A nanobody against oyster TATDN2

The target is the putative deoxyribonuclease TATDN2 from Ostreidae, possibly a single domain of it.

Target sequence: MKDLLCSPYVVALREVGLDRTVPVKLWKRQEEAFRQVLTIIRKDKVLVLHLRGISSDRIGMDVHSRCIHNLQRMCDPDQPIHLHCFTGDPELVKLWMDYFSNVYFGFTGAVESFSSDQISGLRTVPMNRVLLETDSPYMKLGGGDISTPAFIGDVASQIASRLEVTIQYLLRETVRNGRRLYTMKPST

Starting nanobody, numbered sequentially along the chain: QVQLVETGGGLVQAGGSLRLSCAASGRTLRTAAMAWFRQAPGTEREFVALITYFGDADYADSVKGRFVISRDNDKNMAYLQMNSLKSEDTAIYYCGAIRPKKLRLGNVEPSTDYWGQGTQVTVSS

Here is the predicted structure of the unmutated complex.
């Protein structure tokens, strides 16, 4: 139902990643293109990743694992990373954190539809690594800018409820997290 | 509470085969790269083989084509299948674990966080 949970197809703008909702025959070429993008990634820039598994892999373990496999070969462990529209479970959170020191987990209104495993994943993310996002990483053409304060407030409310924290606390922490990530200078 | 235990060592004739196993305990090692090293008397410990959590393997030149490293992530096990053994393969074989963020190409031994006690492999001529 919420195919929009992992965002519309937006690879063409700012995000890079792997999308396994396309036909299997395209997966190899997609991964090759992803690796080409990685050859030009700078350590002082945030790598914004959009990773979308097939419907039978709602956590996205397989597509995330392929992403980590490529990144660990081509990026330092301190590469700043923003995982857009994260839907994973605790095991996937821990896998990312085992490999990268500066990984941040973005959550959208998709949390409304989270399974118990995905809610556990959200609760496993350290608060200093949580980011809030709108439902559209591309800002939905023709639908207006849904990243207005009203939409982010709805996402914040849903996430704060799942985390059993106040909305004010969540907003303060996630703003600090976003600022820290996007002004971070990786070590040489 | 974090342990690596090697098994499968022993005496074998030249040309023969052995399979070493390394059991890792503790969740801390679940995503670690697993490596084998060896040390013969009077020598420095040398790298033998490495396998990452994702199954990428790397080998010392001296063992390429004869040794195969593998792992079972569900069981936290790493294996070293040693074929076509030579007398120069005689050594104590050590299993090591490297956390993902510490793995360095070309620097596997200094990056190794945890070591087993070793198992003797003796190849008779």
């Amino acid at each position: 139902m919420k195919d929009l949970l992992c965002s519309p197809y937006v690879v063409a703008l700012r995000e890079v990643g792997l999308d396994r909702t396309v036909p299997v025959k395209l997966w190899k070429r997609q991964e090759e293109a992803f690796r080409q993008v990685l050859t030009i990634i700078r350590k002082d820039k945030v790598l914004v990743l959009h990773l979308r598994g097939i419907s039978s892999d709602r956590i996205g373990m397989d597509v995330h694992s392929r992403c980590i496999h490529n990144l660990q070969r081509m990026c330092d462990p301190d590469q700043p990373i923003h995982l857009h529209c994260f839907t994973g479970d605790p095991e996937l959170v821990k896998l990312w954190m085992d490999y990268f020191s500066n990984v941040y987990f973005g959550f959208t209104g998709a949390v409304e539809s989270f399974s118990s495993d995905q809610i556990s994943g959200l609760r496993t993310v350290p608060m200093n690594r949580v980011l809030l996002e709108t439902d559209s990483p591309y800002m939905k053409l023709g639908g207006g800018d849904i990243s207005t304060p009203a939409f982010i407030g709805d996402v914040a409310s849903q996430i704060a409820s799942r985390l059993e924290v106040t909305i004010q606390y969540l907003l303060r922490e996630t703003v600090r997290n976003g600022r820290r990530l996007y002004t971070m200078k990786p070590s040489t | 509470q974090v342990q690596l235990v090697e098994t499968g060592g022993g005496l074998v004739q030249a040309g023969g085969s052995l399979r070493l196993s390394c059991a890792a305990s503790g969740r801390t090692l679940r995503t670690a790269a697993m490596a084998w090293f060896r040390q013969a008397p009077g020598t420095e410990r040398e790298f033998v083989a490495l396998i990452t959590y994702f199954g990428d393997a790397d080998y010392a030149d001296s063992v390429k084509g004869r040794f195969v490293i593998s792992r079972d992530n569900d069981k936290n096990m790493a294996y070293l299948q040693m074929n076509s053994l030579k007398s120069e393969d005689t050594a104590i074989y050590y299993c090591g674990a490297i956390r993902p963020k510490k793995l360095r190409l070309g620097n596997v031994e200094p990056s190794t966080d945890y070591w087993g006690q070793g198992t003797q492999v003796t190849v008779s001529s």

Every structure and every effect on binding that follows is a computer prediction rather than a measurement.

We begin with Phe54Ile, in the binder's CDR2, where the phenylalanine rests against the target's Ser65, Ile68, His69 and Tyr99. Predicted affinity following this change turns out about the same, so the starting design remains the current lead. Isoleucine keeps the first three contacts and trades Tyr99 for Leu95, which suggests that a greasy side chain can serve here without a ring.

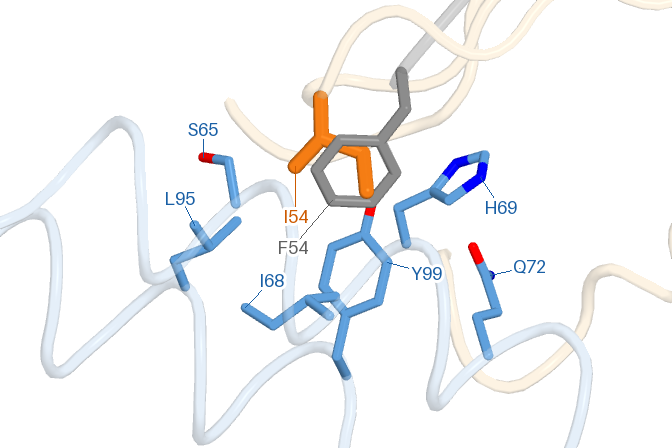
Phe54Ile near the target's Ile68, His69, Leu95 and Tyr99, with the old side chain gray, the new one orange and target residues blue. Throughout, dashed lines are the polar contacts of just the one model drawn; only those that persist from model to model count as bonds in the text.

Round two is Arg30Ser, in CDR1, where the arginine forms a salt bridge with the target's Glu91. Per the calculations, the change appears to boost binding, and it becomes the current lead. Serine only grazes the target's Lys94, but the backbone of the binder's Arg27 gains a hydrogen bond to that lysine. Perhaps removing a long, positive side chain lets the loop settle beside it.

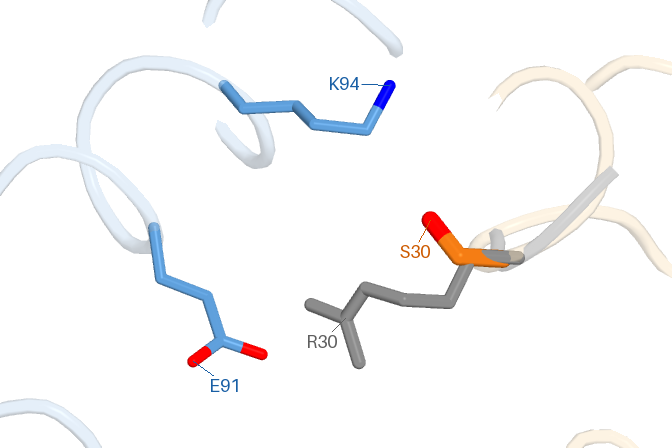
Arg30Ser with the target's Glu91 and Lys94.

Next comes Phe54His, replacing the ring that lies on the target's Ser65, Ile68, His69 and Tyr99. By prediction this is likely a major setback. The nanobody no longer has a reliable placement, so we have no new contacts to read. Histidine is flat but much more polar, and the patch around Ile68 probably prefers a hydrophobic partner.

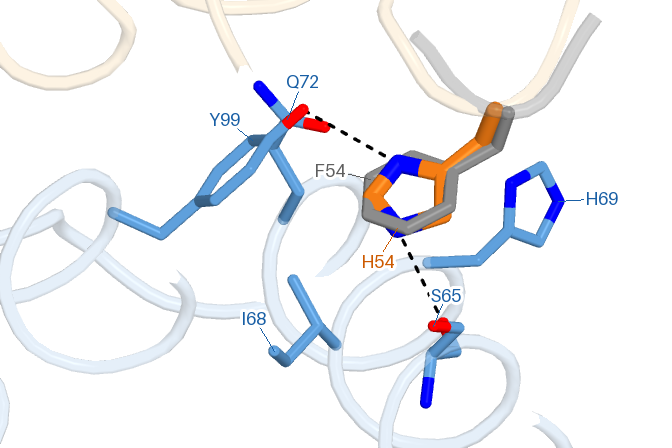
Phe54His with the target's Ser65, Ile68, His69 and Tyr99.

Round four pairs Phe54Val with Lys101Met. Phe54 sits on that same patch, while Lys101, in CDR3, lies along the target's Pro77, Asp98, Tyr99 and Phe100 and hydrogen-bonds to the backbone of Met97. Computed affinity turns out far lower, and the binding position becomes uncertain. Valine may be too small, and methionine lacks the amino group for that bond, but we cannot divide the blame.

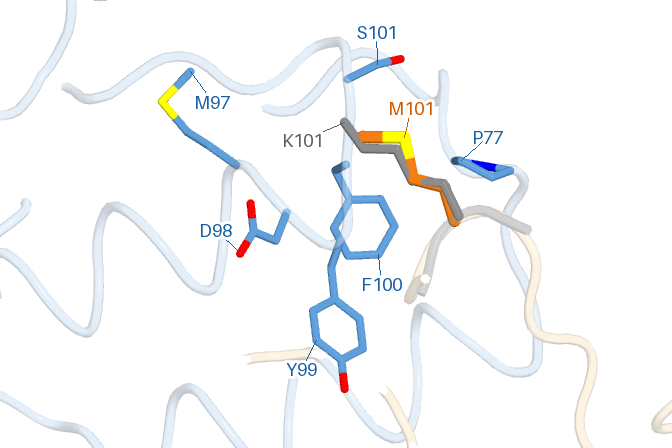
Lys101Met with the target's Pro77 and Met97 through Ser101.

Now we take Thr31His together with Phe54Tyr. Besides the Phe54 contacts, this involves a CDR1 threonine that touches the target's Leu95, hydrogen-bonds to Asp98 and uses its own backbone to bond to Tyr99. In the model, the pair appears to compromise binding severely. No dependable arrangement emerges. Histidine could crowd the threonine's site, or tyrosine could push a hydroxyl into a greasy one.

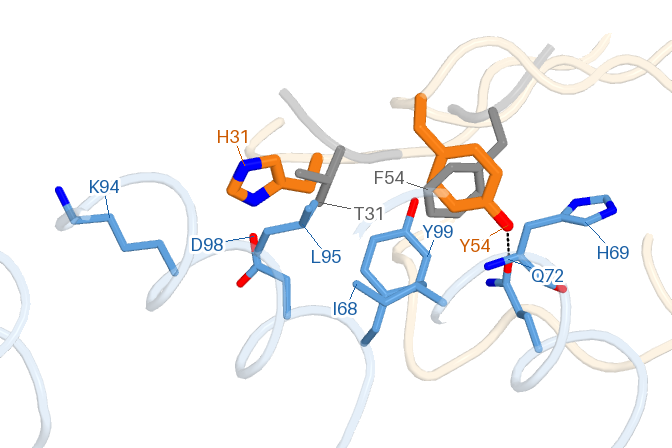
Phe54Tyr and Thr31His with the target's Ile68, His69, Leu95, Asp98 and Tyr99.

Round six combines Asp56Glu and Leu105Phe. Asp56, in CDR2, has a hydrogen bond to the target's His69 and a salt bridge with Arg73, while Leu105, in CDR3, has no lasting contact. The pair is likely an improvement in predicted binding, and both changes enter the current lead. Glu56 keeps the salt bridge and rests on His69, Phe105 lies against the target's Gln72 and Arg73, and the backbone of the binder's Pro100 gains a hydrogen bond to Gln72. Fuller coverage of this helix may explain the gain, though neither change can claim it alone.

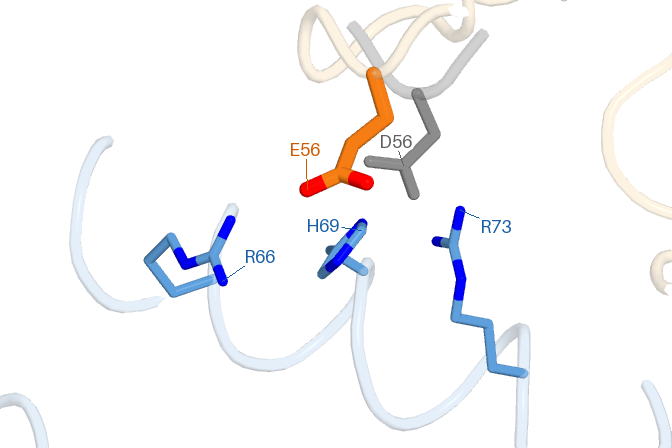
Asp56Glu with the target's Arg66, His69 and Arg73.

We then try Glu56Gly with Phe105Leu, replacing the acid that meets the target's His69 and Arg73 and the ring that covers Gln72 and Arg73. Predicted affinity turns out much lower. Glycine hardly reaches the target, leucine keeps only Arg73, and the backbone hydrogen bonds from the binder's Arg27 and Pro100 disappear. Since earlier leads managed with Leu105, the lost salt bridge is a plausible culprit, though it is not tested separately.

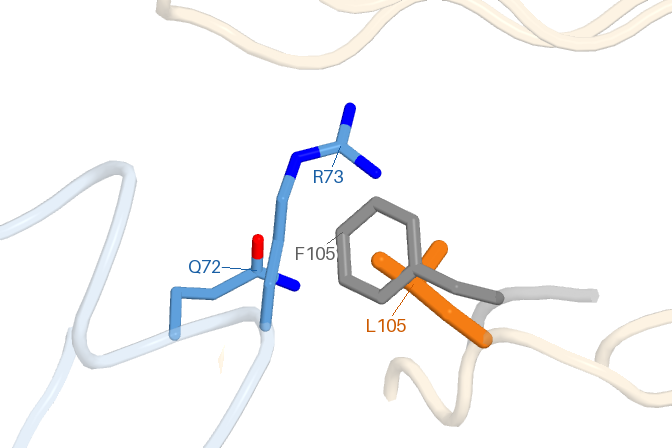
Phe105Leu with the target's Gln72 and Arg73.

Round eight is Pro100Tyr. This CDR3 proline nestles against the target's Asp98 and Tyr99, with its backbone bonded to Gln72. Per the prediction, the change appears to weaken binding sharply, and the complex cannot be modelled with confidence. Proline is compact and restricts the backbone, so tyrosine may both crowd the site and loosen the loop.

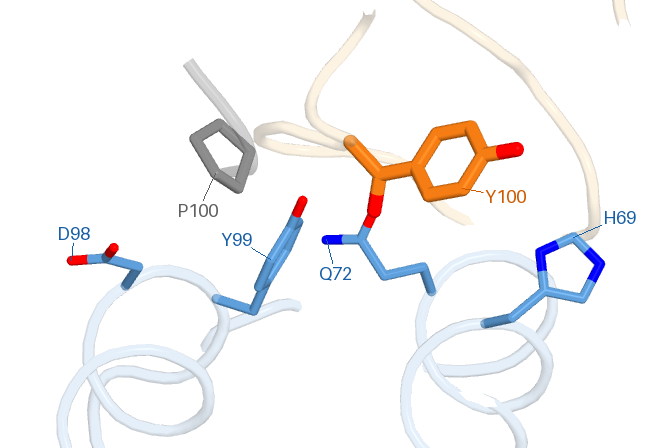
Pro100Tyr with the target's His69, Gln72, Asp98 and Tyr99.

With Thr31Lys we return to the threonine that touches the target's Leu95 and bonds to Asp98 and Tyr99. This is likely a large setback for computed binding, with no trustworthy placement. A lysine near an aspartate sounds attractive, but the site probably suits a short side chain with a well-placed hydroxyl, which would also fit the earlier histidine result.

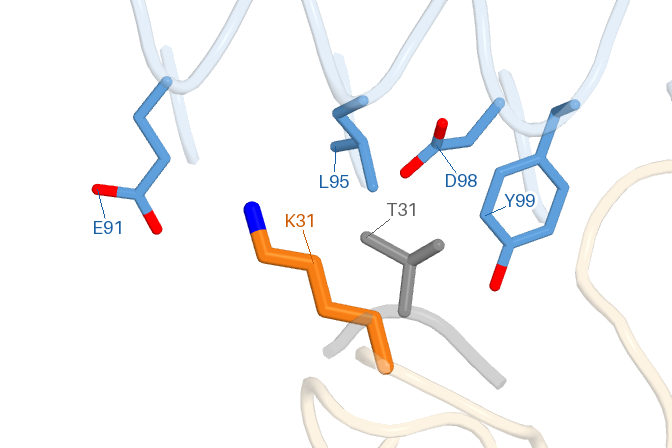
Thr31Lys with the target's Glu91, Leu95, Asp98 and Tyr99.

Round ten makes Phe54Leu and Phe105Leu, taking one ring off the target's Ser65, Ile68, His69 and Tyr99 and the other off Gln72 and Arg73. Modelled affinity turns out far lower. Both leucines still touch the target: Leu54 trades His69 for Leu95, and Leu105 even adds a backbone hydrogen bond to Gln72. However, the binder's Arg27 loses its bond to Lys94, and Thr31 loses its Leu95 contact and its bond to Tyr99. The cost may lie in unseating CDR1, through either change or both.

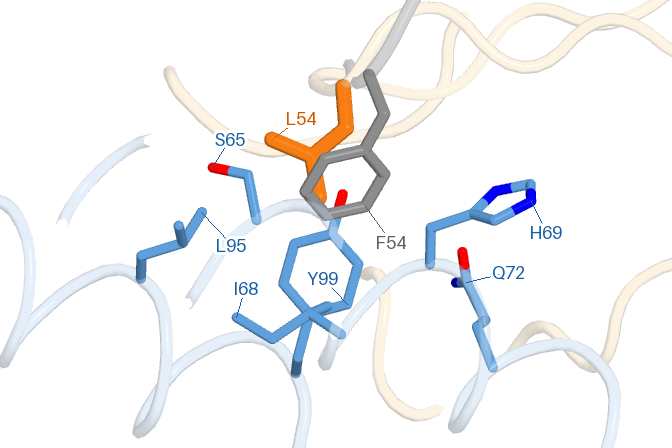
Phe54Leu with the target's Ser65, Ile68, His69, Leu95 and Tyr99.

Next, Phe105Thr alone replaces the ring lying on the target's Gln72 and Arg73. Per the model, the change appears to be neutral for binding, and the current lead keeps Phe105. Threonine hydrogen-bonds to the backbone of Arg73, while the binder's Pro100 loses its bond to Gln72. A polar contact can apparently stand in for the packing, so the ring is not essential.

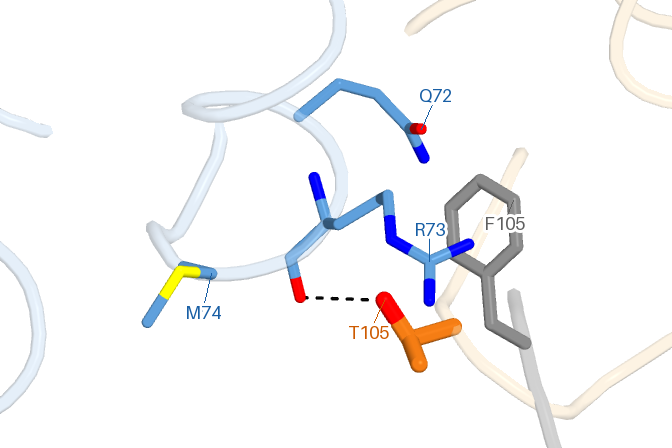
Phe105Thr with the target's Gln72, Arg73 and Met74.

Round twelve is Leu103His, at a CDR3 residue that only brushes the target's Gln72. The prediction makes this a likely setback, and a large one, leaving the nanobody without a credible position. So slight a contact does not explain the result. The leucine may help shape its own loop.

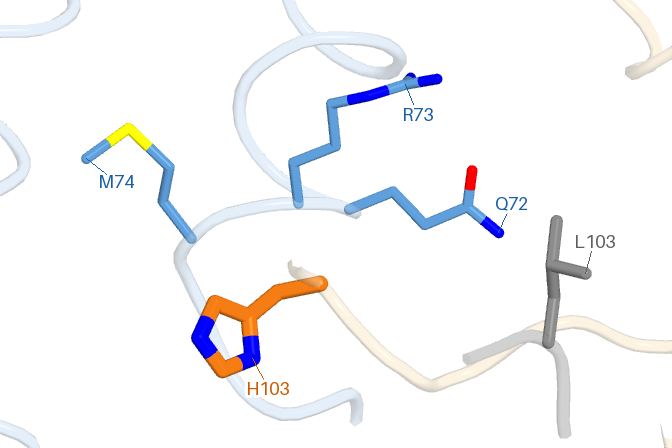
Leu103His, laid onto the earlier design's pose, with the target's Gln72, Arg73 and Met74.

Now comes Arg99Leu, at a CDR3 position that has no consistent contact with the target. Predicted affinity following the change turns out higher, and this becomes the current lead. Leucine makes no steady contact either, so the interface offers no explanation. It might support the loop that presents the binder's Pro100 and Lys101, but that is conjecture.

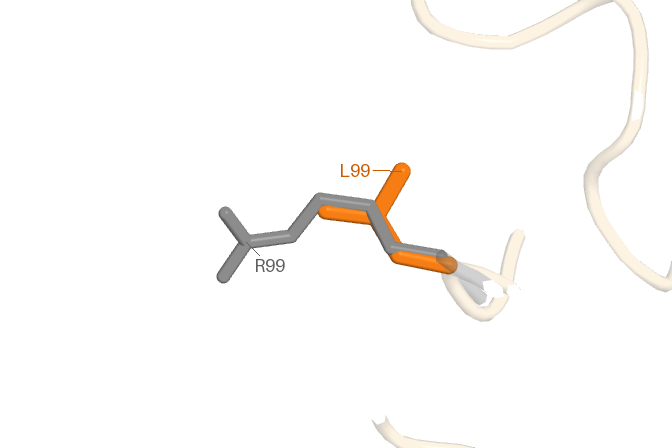
Arg99Leu, with no target residue close enough to be drawn.

Round fourteen joins Tyr53Leu and Phe54Gln in CDR2. Tyr53 leans on the target's Leu95, and Phe54 now touches Leu95 as well as Ser65, Ile68, His69 and Tyr99. Per the calculations, the pair appears to damage binding badly, and no convincing complex forms. A polar glutamine at position 54 would echo the trouble with histidine, although losing the tyrosine could matter just as much.

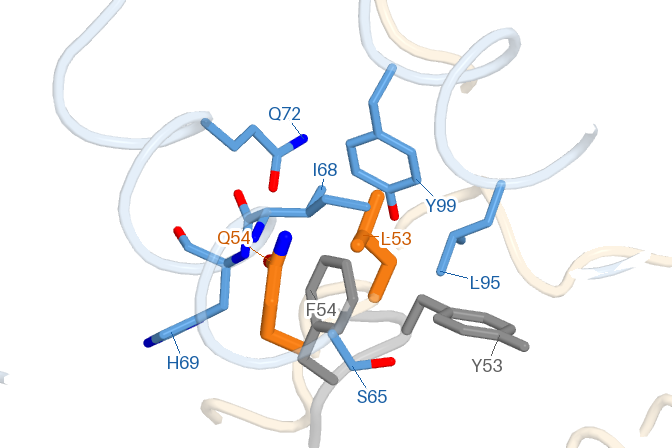
Phe54Gln and Tyr53Leu, laid onto the earlier design's pose, with the target's Ile68, His69, Leu95 and Tyr99.

We follow with Tyr53Val and Phe105Tyr, altering the residue on the target's Leu95 and the one on Gln72 and Arg73. Together they are likely a severe setback in predicted binding, and the placement is again unresolved. Position 105 has already accepted a polar threonine, so suspicion leans toward the much smaller valine at 53, though the pair cannot settle it.

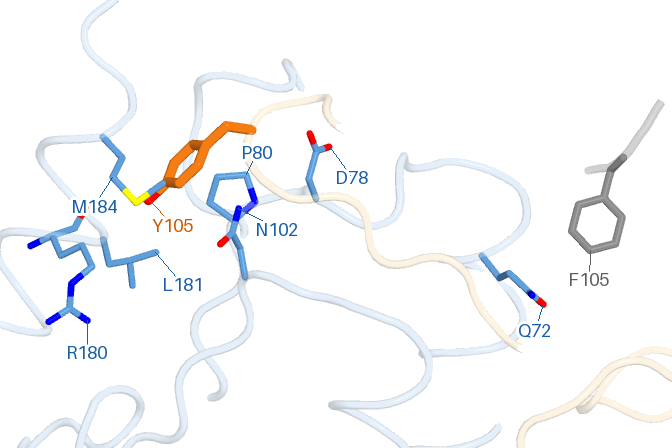
Phe105Tyr, laid onto the earlier design's pose, with the target's Gln72, Asp78, Pro80 and Arg180.

Round sixteen is Ser30Arg with Leu99Thr. The serine just skims the target's Lys94, and the leucine has no regular partner on the target. Computed affinity turns out lower. Neither new residue makes a steady contact, so Arg30 does not recover its old salt bridge. Meanwhile the binder's Arg27 loses its backbone bond to Lys94, and Thr31 slips off Leu95. That fits the idea that arginine at 30 disturbs CDR1, but Thr99 may contribute too.

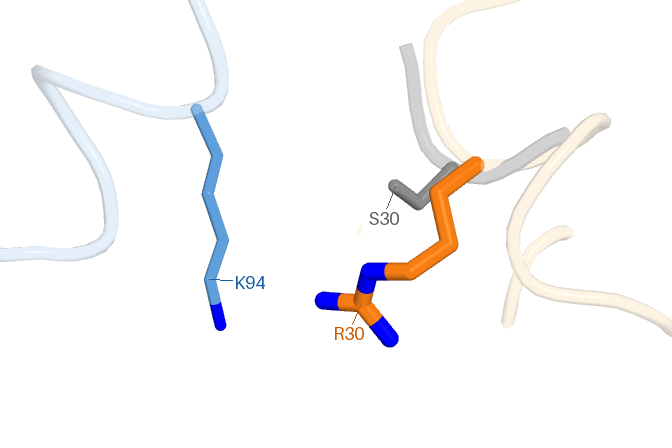
Ser30Arg with the target's Lys94.

Then we make Lys101Val, replacing the side chain that runs along the target's Pro77, Asp98, Tyr99 and Phe100 and bonds to the backbone of Met97. In the prediction, this appears to compromise binding heavily. Valine holds no steady contact, and the nanobody shifts. Its Arg104 moves in on the target's Pro77 and Tyr99, while Pro100 loses its bond to Gln72 and Phe105 leaves Gln72 and Arg73. Lysine probably anchors the loop through both its length and its charged tip, which methionine could only partly imitate.

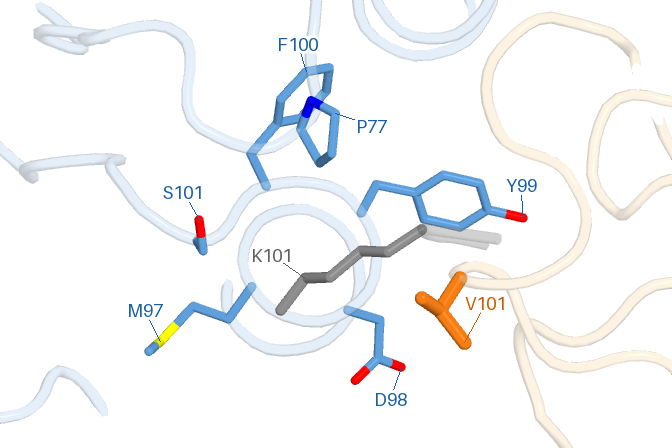
Lys101Val with the target's Pro77 and Met97 through Ser101.

Round eighteen is Tyr53Met, at the ring that leans on the target's Leu95. This is likely a major setback for modelled binding, and the nanobody finds no well-defined position. With leucine and valine also appearing in much poorer variants, hydrophobicity alone seems insufficient here. The tyrosine's broad, rigid shape may be what counts.

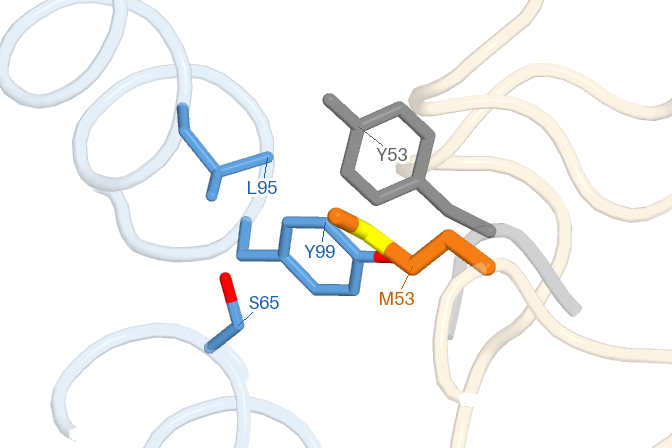
Tyr53Met with the target's Ser65, Leu95 and Tyr99.

The best design overall is therefore the lead from round thirteen, carrying Arg30Ser, Asp56Glu, Arg99Leu and Leu105Phe. It is predicted to bind far better than the start, with a confidently modelled interface.

Final sequence: QVQLVETGGGLVQAGGSLRLSCAASGRTLSTAAMAWFRQAPGTEREFVALITYFGEADYADSVKGRFVISRDNDKNMAYLQMNSLKSEDTAIYYCGAILPKKLRFGNVEPSTDYWGQGTQVTVSS

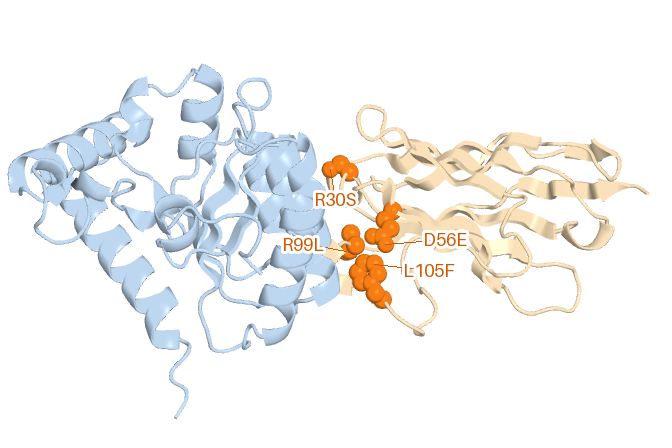
The whole final complex, with the target pale blue, the binder pale orange and the side chains that differ from the start as orange spheres.

So what does this target want? The predictions favor a binder that spans two helices, one bearing Ile68, His69, Gln72 and Arg73, the other Lys94, Leu95, Asp98 and Tyr99. At the center they favor a hydrophobic residue at binder position 54, phenylalanine or the roughly equivalent isoleucine, beside a tyrosine at 53. They favor a short hydrogen-bonding Thr31 against the target's Asp98, a compact Pro100, and a long Lys101 reaching the backbone of the target's Met97.

Toward the edges, the predictions favor an acid at binder position 56 facing the target's Arg73, with either phenylalanine or threonine at 105. A small serine at 30 goes with good contacts from the binder's Arg27, which in the final model bonds to the target's Lys94 and forms a salt bridge with Glu91. Leucines at 99 and 103 are preferred for reasons the contacts do not reveal.

What the predictions discourage is polarity at binder position 54, bulk at 31 or 100, a short side chain at 101, and giving up the ring at 53. They also caution against judging a residue by its contacts alone, since removing the Arg30 salt bridge helps, while replacing Leu103, which hardly meets the target, costs a great deal.